# A nanobody against a hemerythrin-like protein

The surface this nanobody covers is mostly helical, with acidic side chains set among polar and nonpolar ones. It belongs to a hemerythrin-like domain-containing protein from Actinomycetes.

Target sequence: MCEYCGCRSIDLIGRFSEEHYSVVDRLGDFGRAVATGDLDKVGHSGTELANLLWPHTKAEEAGLFHEMRKDPDFAPTIDSLCDEHASLDEQLERIIDGDLAEYPAFERALRNHIDHEENGLFPAAAVGIDGPTWETINQLTHDFDHAEGIDHSHDGQHGEGLGERAHPTPHHP

Starting nanobody: EVQLVESGGGVVQPGGSLRLSCVASRIIYKLLIMAWYRQTPGNQRDWLATIRSRGRTNYADSVKGRFTVSRDNAKNTVYLQMNSLRPEDTALYYCRDDGNDYWGQGTLVTVSS

A model of the two together, with the target as the first chain:
Amino acid sequence: MCEYCGCRSIDLIGRFSEEHYSVVDRLGDFGRAVATGDLDKVGHSGTELANLLWPHTKAEEAGLFHEMRKDPDFAPTIDSLCDEHASLDEQLERIIDGDLAEYPAFERALRNHIDHEENGLFPAAAVGIDGPTWETINQLTHDFDHAEGIDHSHDGQHGEGLGERAHPTPHHP
Amino acid sequence: EVQLVESGGGVVQPGGSLRLSCVASRIIYKLLIMAWYRQTPGNQRDWLATIRSRGRTNYADSVKGRFTVSRDNAKNTVYLQMNSLRPEDTALYYCRDDGNDYWGQGTLVTVSS
Repeated sequence: MCEYCGCRSIDLIGRFSEEHYSVVDRLGDFGRAVATGDLDKVGHSGTELANLLWPHTKAEEAGLFHEMRKDPDFAPTIDSLCDEHASLDEQLERIIDGDLAEYPAFERALRNHIDHEENGLFPAAAVGIDGPTWETINQLTHDFDHAEGIDHSHDGQHGEGLGERAHPTPHHP
Repeated sequence: EVQLVESGGGVVQPGGSLRLSCVASRIIYKLLIMAWYRQTPGNQRDWLATIRSRGRTNYADSVKGRFTVSRDNAKNTVYLQMNSLRPEDTALYYCRDDGNDYWGQGTLVTVSS
């Protein structure tokens, strides 16, 4: 169903897009904490953001990025996105450690990174990846989630779309 | 699930030194903010020191200059070096993940004269 009715509605892309909304919401909370100058508030809010961001970026790397890197047309883009992941992790840690003046650059970098994925990578993946490769990507992502103890029995952590499904299926409504 | 396990407690004479370790296991996420506390019987837990992921440290006045907190991020381990120990340092010592509000089980330090 999803592969036939709309490539953008591929369940894994939908999951990552929903996670982007959650990350952006938490980024706003983090910015408000930074504005107070209170390092305890920054630390707590920054930890909440990291708890969303790290599993998200590692899930992307485990499946989607891993398989797309095999294609020479995508490999440079994937390498750039992985570099962005590493840079974002380092910036976030520096801000949590007290380098609060870095927040505006971090916010721009995170928003630009999400834009690179939402408006560059995800459309290209939806058009360029065939069904068997999507099956491999989904299995790798599921294996990562399971190894990290991440439960996706209700795919879409905001309750959207999948209800009680444990993982996406490409021909299920 | 994070598990924090303290070790290195024991009996030491006044003026002595001990090094406590806190090993975190089953980490899904990075350890961003770690702290040491201690508790004597009948009292609240007292904050001693905090260390952030990039090494920024803060200390309670009662231990500043005698205790040093450090970390090895590759081993998910935080250390508390305790020097010039005094009988009033006798307590149960805890590490805490302050970012996620999770406590270890504690390790006992006895400074006996």

Every structure here is modelled, and every gain or loss is a computational estimate rather than a measurement. Each round tests substitutions on the template, the best design so far. Residues belong to the binder unless marked as the target's, and numbering is sequential along each chain, not by an antibody scheme.

## Round 1: p.Lys30Glu + p.Asn100Asp

Will the target be bound less tightly after p.Lys30Glu + p.Asn100Asp?

Prediction: Yes, far less tightly.

In the template, Lys30 in CDR1 forms salt bridges with target Asp89 and Glu93, and Asn100 in CDR3 hydrogen-bonds to target Asn51. The variant has no reliable pose. Glutamate facing two acids plausibly repels them, though either substitution could be responsible.

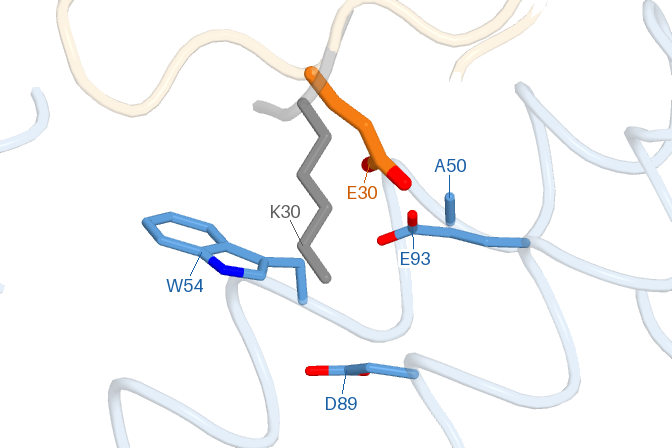
p.Lys30Glu, laid onto the template's pose near target Asp89 and Glu93, with the old side chain gray, the new one orange and target residues blue. In every panel, a dashed line is a polar contact in that particular model; some don't hold up in repeat predictions, and the text doesn't count them.

## Round 2: p.Tyr29Phe + p.Asn100Ser

Does p.Tyr29Phe + p.Asn100Ser hurt binding?

Prediction: Yes, it hurts badly.

Tyr29 in CDR1 rests against target Asn51, Trp54 and Pro55. Phenylalanine lacks its hydroxyl, and serine may be too short to reach target Asn51 as Asn100 does. With no trustworthy pose, both explanations remain guesses.

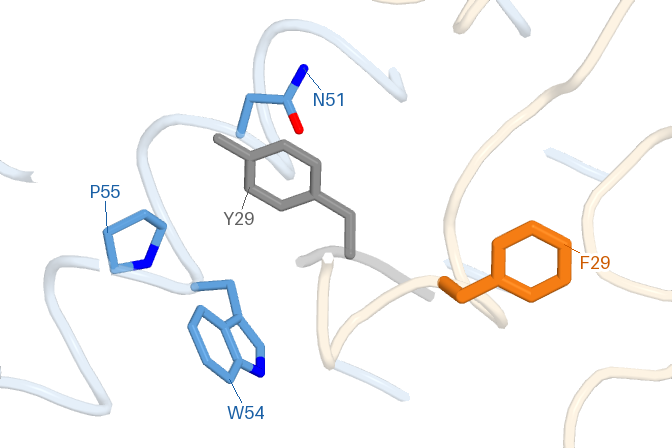
p.Tyr29Phe beside target Asn51, Trp54 and Pro55.

## Round 3: p.Arg54Asn

Rate p.Arg54Asn: helps, hurts or neutral?

Prediction: It hurts, by a wide margin.

Arg54 in CDR2 lies along target Glu93, Arg94 and Asp97, with a backbone hydrogen bond to the last. The variant cannot be placed with confidence. Arginine's length and charge seem to suit this acidic patch, despite the nearby positive charge of target Arg94.

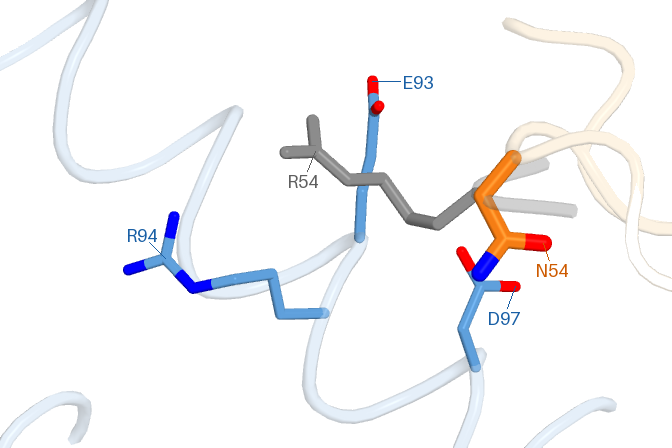
p.Arg54Asn beside target Glu93, Arg94 and Asp97.

## Round 4: p.Arg52Glu + p.Arg56Lys

Is the p.Arg52Glu + p.Arg56Lys variant at least as good as the template?

Prediction: No, it falls far short.

Both CDR2 arginines touch target Asp97, and Arg52 forms a salt bridge with target Asp40. No dependable pose emerges. Lysine keeps the charge at 56, so an acid at 52, between target acids, is the likelier culprit.

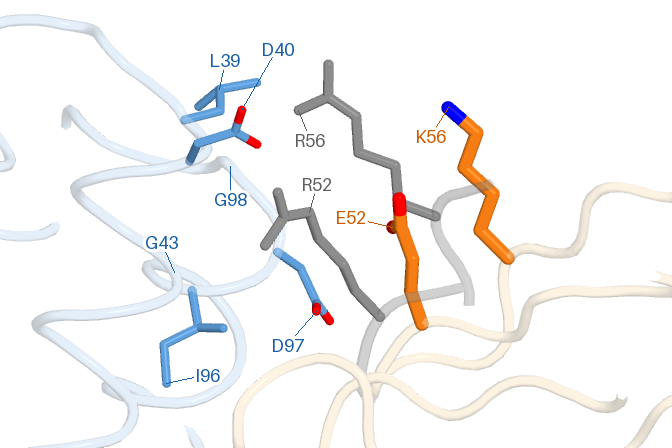
p.Arg52Glu + p.Arg56Lys near target Asp40, Ile96 and Asp97.

## Round 5: p.Gly99Ala

Is the interaction likely to be reinforced by p.Gly99Ala?

Prediction: No, it is likely undermined.

Gly99 in CDR3 only grazes target His44 and Thr47. Alanine makes a backbone hydrogen bond to the former and packs against the latter, while Ile28 reaches target Lys58. However, Asn100 loses its bond to target Asn51, and Arg52 its packing on target Asp97. Even a methyl group here may disturb the wider fit.

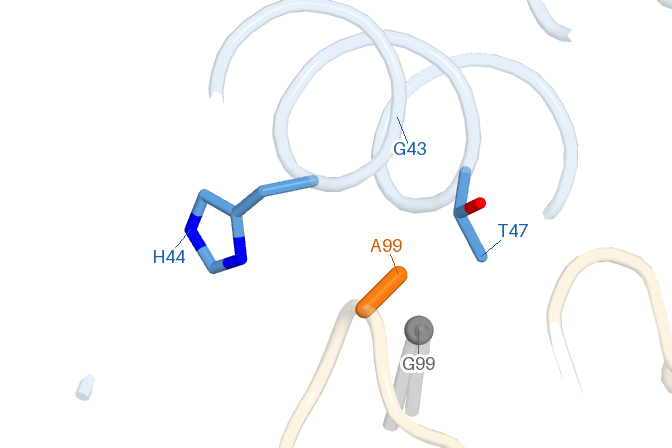
p.Gly99Ala beside target Gly43, His44 and Thr47.

## Round 6: p.Tyr29Phe + p.Lys30Arg + p.Asn100Ser

Will p.Tyr29Phe + p.Lys30Arg + p.Asn100Ser loosen the hold on the target?

Prediction: Yes, greatly.

Arginine preserves the positive charge facing target Asp89 and Glu93, yet the pose is unresolved. The other two substitutions already fare badly together in round 2, so this shows only that Arg30 does not rescue them.

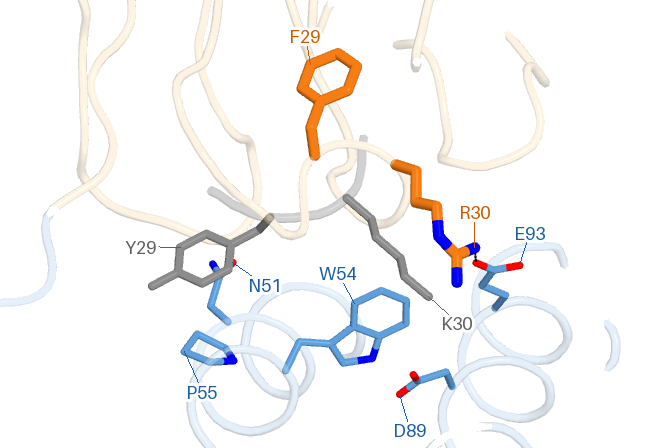
p.Lys30Arg and p.Tyr29Phe near target Trp54, Pro55, Asp89 and Glu93.

## Round 7: p.Leu32Tyr

Does p.Leu32Tyr hurt binding?

Prediction: No, it helps.

Leu32 in CDR1 touches only target Thr47. Tyrosine keeps that contact and adds target Ala50, Glu93 and Ile96, suggesting that the larger ring fills unused space between helices. Elsewhere, Ile28 leaves target Glu148, and Arg54 no longer has a close like-charge encounter with target Arg94. This variant becomes the template.

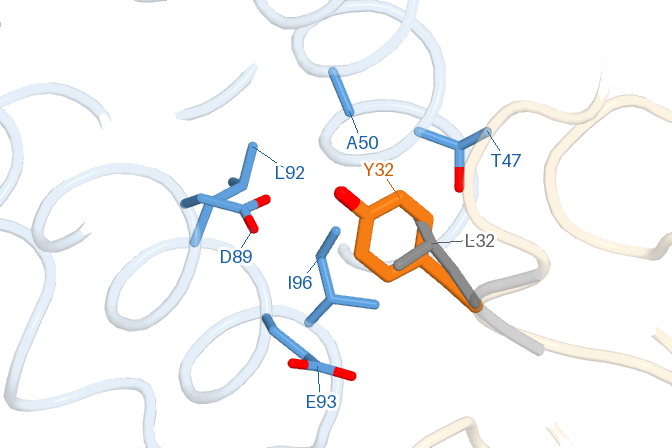
p.Leu32Tyr among target Thr47, Ala50, Glu93 and Ile96.

## Round 8: p.Arg26Lys + p.Tyr29Ile + p.Ile33Val

How does p.Arg26Lys + p.Tyr29Ile + p.Ile33Val rate: helpful, harmful or neutral?

Prediction: Very harmful.

Within CDR1, Arg26 has no lasting target contact, Tyr29 leans on target Trp54 and Pro55, and Ile33 sits against target Gly43 and Ile96. The variant yields no credible pose. Removing the ring and shortening Ile33 could each cost packing.

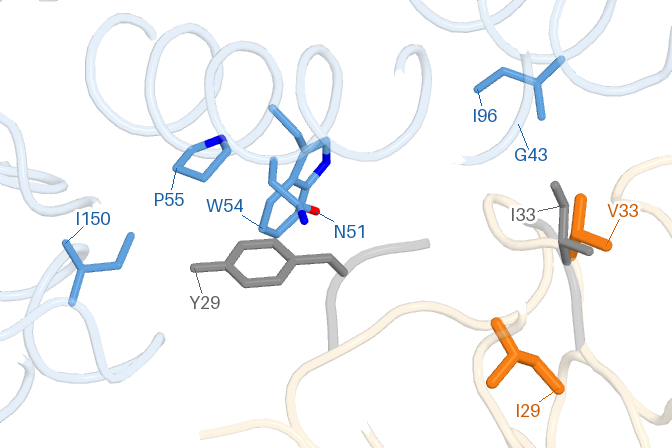
p.Ile33Val and p.Tyr29Ile, laid onto the template's pose near target Gly43, Trp54, Pro55 and Ile96.

## Round 9: p.Arg54Ile

The template sets the bar. Does p.Arg54Ile clear it?

Prediction: No, it falls short.

Isoleucine still packs against target Glu93 and Asp97 but misses target Arg94. Like asparagine, it is shorter than arginine and uncharged, which again suggests that reach and positive charge matter here.

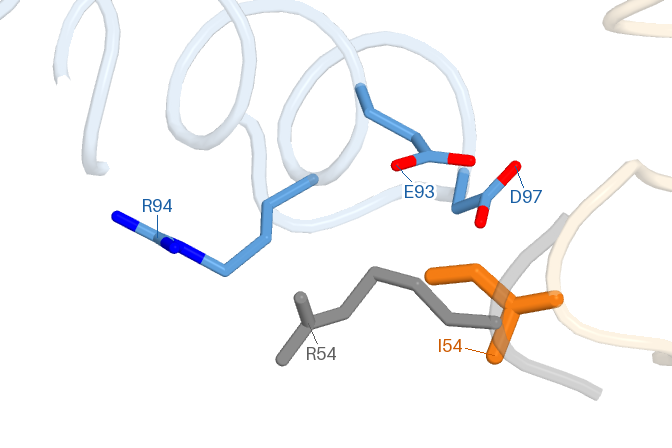
p.Arg54Ile beside target Glu93, Arg94 and Asp97.

## Round 10: p.Ile27Thr + p.Arg54Asp + p.Asn100Met

Is p.Ile27Thr + p.Arg54Asp + p.Asn100Met likely to strengthen the interaction?

Prediction: No, it likely weakens it severely.

Ile27 in CDR1 makes no consistent contact. Aspartate at 54 would face target Glu93 and Asp97, and methionine is a poor replacement for the amide that bonds to target Asn51. Either could explain why no convincing pose appears.

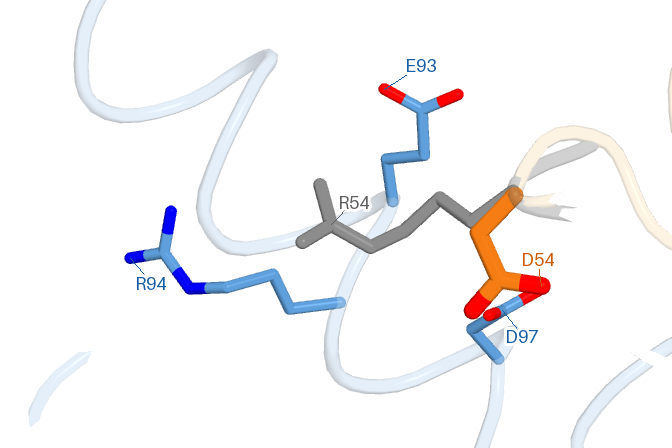
p.Arg54Asp, laid onto the template's pose beside target Glu93, Arg94 and Asp97.

## Round 11: p.Tyr29Phe

Will the target be bound less tightly after p.Tyr29Phe alone?

Prediction: Yes, less tightly.

The ring stays against target Trp54 but loses target Pro55, and the binder shifts. Only a hydroxyl is removed, so a polar group on this ring may help position the loop.

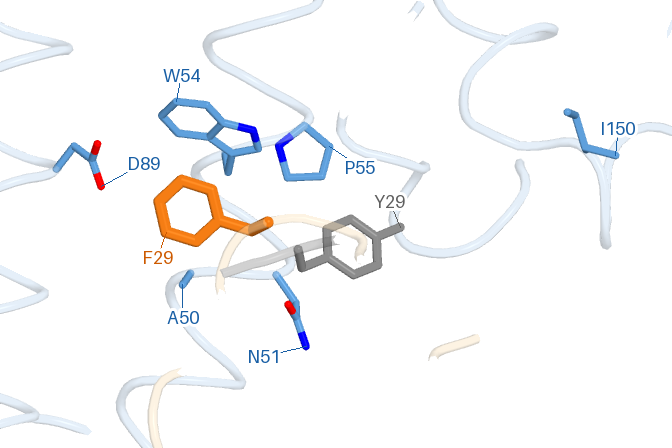
p.Tyr29Phe near target Trp54, Pro55 and Asp89.

## Round 12: p.Ile28Pro + p.Arg52Trp

Does binding suffer from p.Ile28Pro + p.Arg52Trp?

Prediction: No, it improves.

Ile28 has no stable contact in this template, whereas proline meets target Asn51 and may stiffen CDR1. Trp52 gives up the salt bridge with target Asp40 but adds packing on target Leu39. It retains contact with target Asp97 and a hydrogen bond to the backbone of target Ile96, an interaction that both arginine and tryptophan can donate. Arg54 also gains a salt bridge with target Asp99. The credit cannot be divided, and both substitutions enter the template.

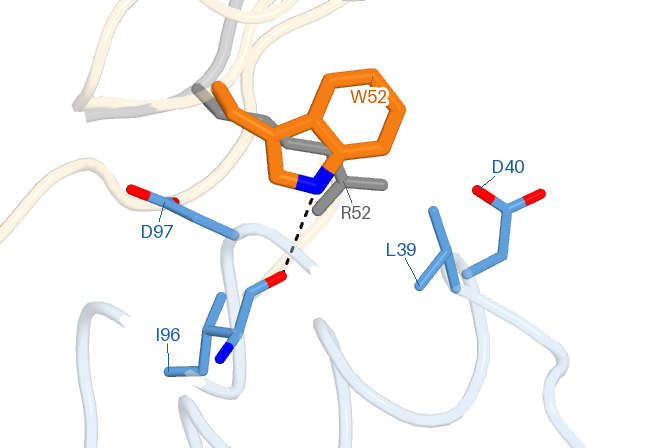
p.Arg52Trp among target Leu39, Asp40, Ile96 and Asp97.

## Round 13: p.Tyr29Trp + p.Asn58Glu + p.Asp98Asn

Rate p.Tyr29Trp + p.Asn58Glu + p.Asp98Asn: helps, hurts or neutral?

Prediction: It helps.

In this template, Tyr29 packs on target Trp54 and hydrogen-bonds to target Asp89. Tryptophan does both too, as phenylalanine could not. In CDR3, Asp98 sits close to the like charge of target Asp40, and asparagine replaces that pairing with a hydrogen bond. Pro28 gains a backbone hydrogen bond to target Trp54, while position 58 in CDR2 has no steady contact before or after. Relief of repulsion is a plausible cause, though not isolated. All three substitutions join the template.

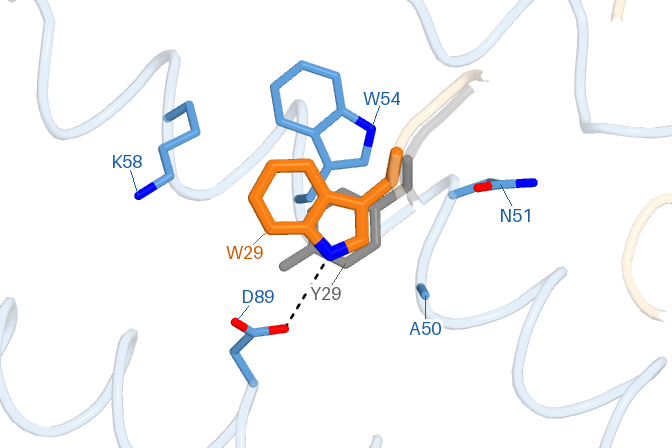
p.Tyr29Trp near target Trp54 and Asp89, with the old binder laid onto the new pose.

## Round 14: p.Gly99Asp

Does p.Gly99Asp at least match the template?

Prediction: No, it falls far below it.

Aspartate presses against target Gly43, His44 and Thr47, which glycine merely brushes, and bonds to the backbone of target His44. The binder moves, and Ser53 meets target Glu93. Meanwhile Pro28 loses its bond to target Trp54, Tyr32 leaves target Thr47, and Trp52 leaves target Leu39. As with alanine, local gains come with losses elsewhere, suggesting there is little room for a side chain.

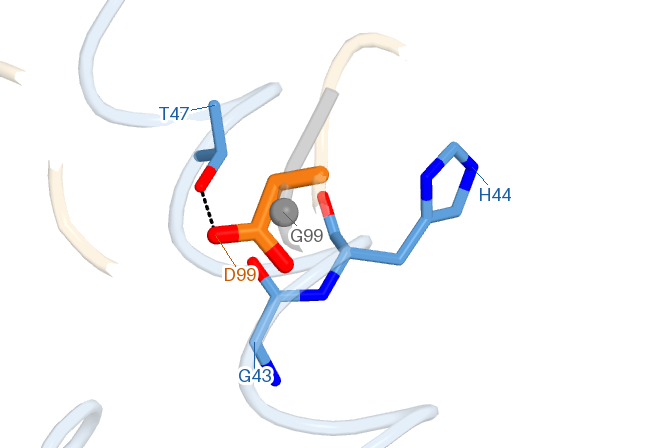
p.Gly99Asp beside target Gly43, His44 and Thr47.

## Round 15: p.Arg54Gln + p.Tyr102Gly

Is the interaction likely to be reinforced by p.Arg54Gln + p.Tyr102Gly?

Prediction: No, it is likely much weaker.

Arg54 now forms salt bridges with target Asp97 and Asp99, which neutral glutamine cannot reproduce. Tyr102 in CDR3 just skims target His167. The variant's pose is uncertain. Earlier rounds point toward the lost arginine, though glycine could also loosen CDR3.

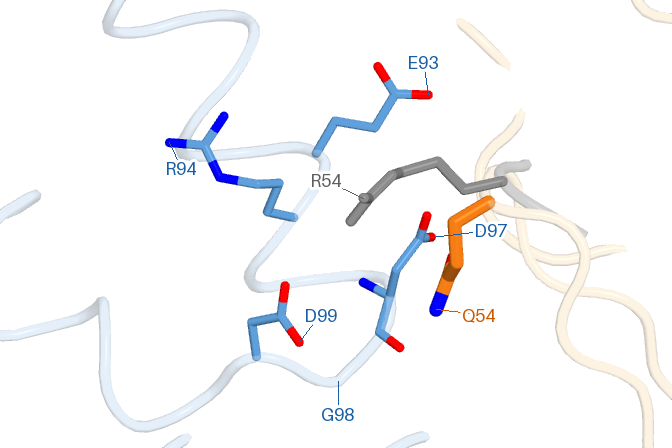
p.Arg54Gln near target Glu93, Arg94, Asp97 and Asp99.

## Round 16: p.Ile33Asn + p.Asn100Tyr + p.Tyr102Val

Will the target be held less tightly after p.Ile33Asn + p.Asn100Tyr + p.Tyr102Val?

Prediction: Yes, much less tightly.

Asn33 loses target Ile96 and hardly reaches target Gly43. Tyr100 keeps the hydrogen bond to target Asn51 and packs on it and target Thr47, while Val102 makes no regular contact. Ser53 gains packing on target Glu93, and Asn98 a bond to the backbone of target Asp40, but Pro28 and Trp52 lose their hydrogen bonds. A polar residue at the nonpolar site 33 is a reasonable but unproven suspect.

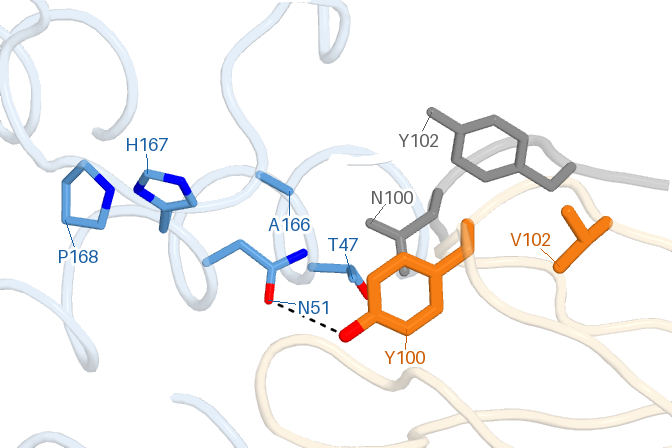
p.Asn100Tyr and p.Tyr102Val near target Thr47, Asn51 and His167.

## The resulting design

The best design comes from round 13 and carries p.Ile28Pro + p.Tyr29Trp + p.Leu32Tyr + p.Arg52Trp + p.Asn58Glu + p.Asp98Asn. It is predicted to bind far better than the starting nanobody, with a confidently modelled interface.

Its sequence: EVQLVESGGGVVQPGGSLRLSCVASRIPWKLYIMAWYRQTPGNQRDWLATIWSRGRTEYADSVKGRFTVSRDNAKNTVYLQMNSLRPEDTALYYCRDNGNDYWGQGTLVTVSS

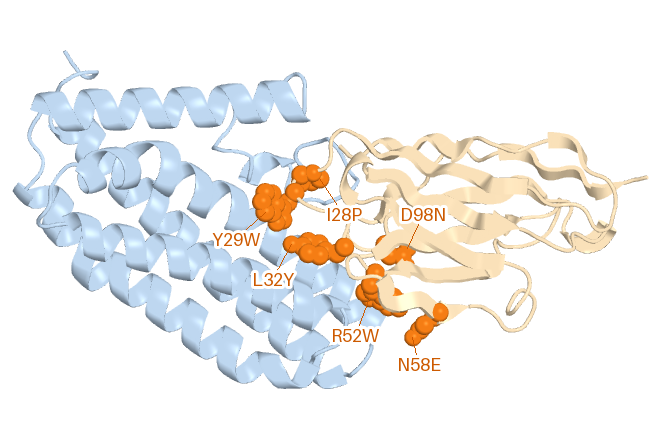
The whole final complex, with the target pale blue, the binder pale orange and side chains that differ from the start as orange spheres.

## What this target wants

The predictions favor positive side chains facing the target's acids: Lys30 for target Asp89 and Glu93, and especially Arg54 for target Asp97 and Asp99. They favor large aromatics that also carry a polar group: Tyr32 spanning target Thr47 to Ile96, Trp29 between target Trp54 and Asp89, and Trp52 against target Leu39. Of these three, only Tyr32 is tested alone.

The favored design also has nonpolar packing from Pro28 and Ile33, a hydrogen bond from Ser53 to target Glu93, and neutral amides at 98 and 100 bonding to target Asp40 and Asn51.

The predictions argue against replacing Arg54, adding a side chain at Gly99, or leaving the ring at 29 without a hydrogen-bond donor. More tentatively, since the evidence comes from combined substitutions, they discourage acids at 30, 52 and 98, and smaller or polar residues at 33.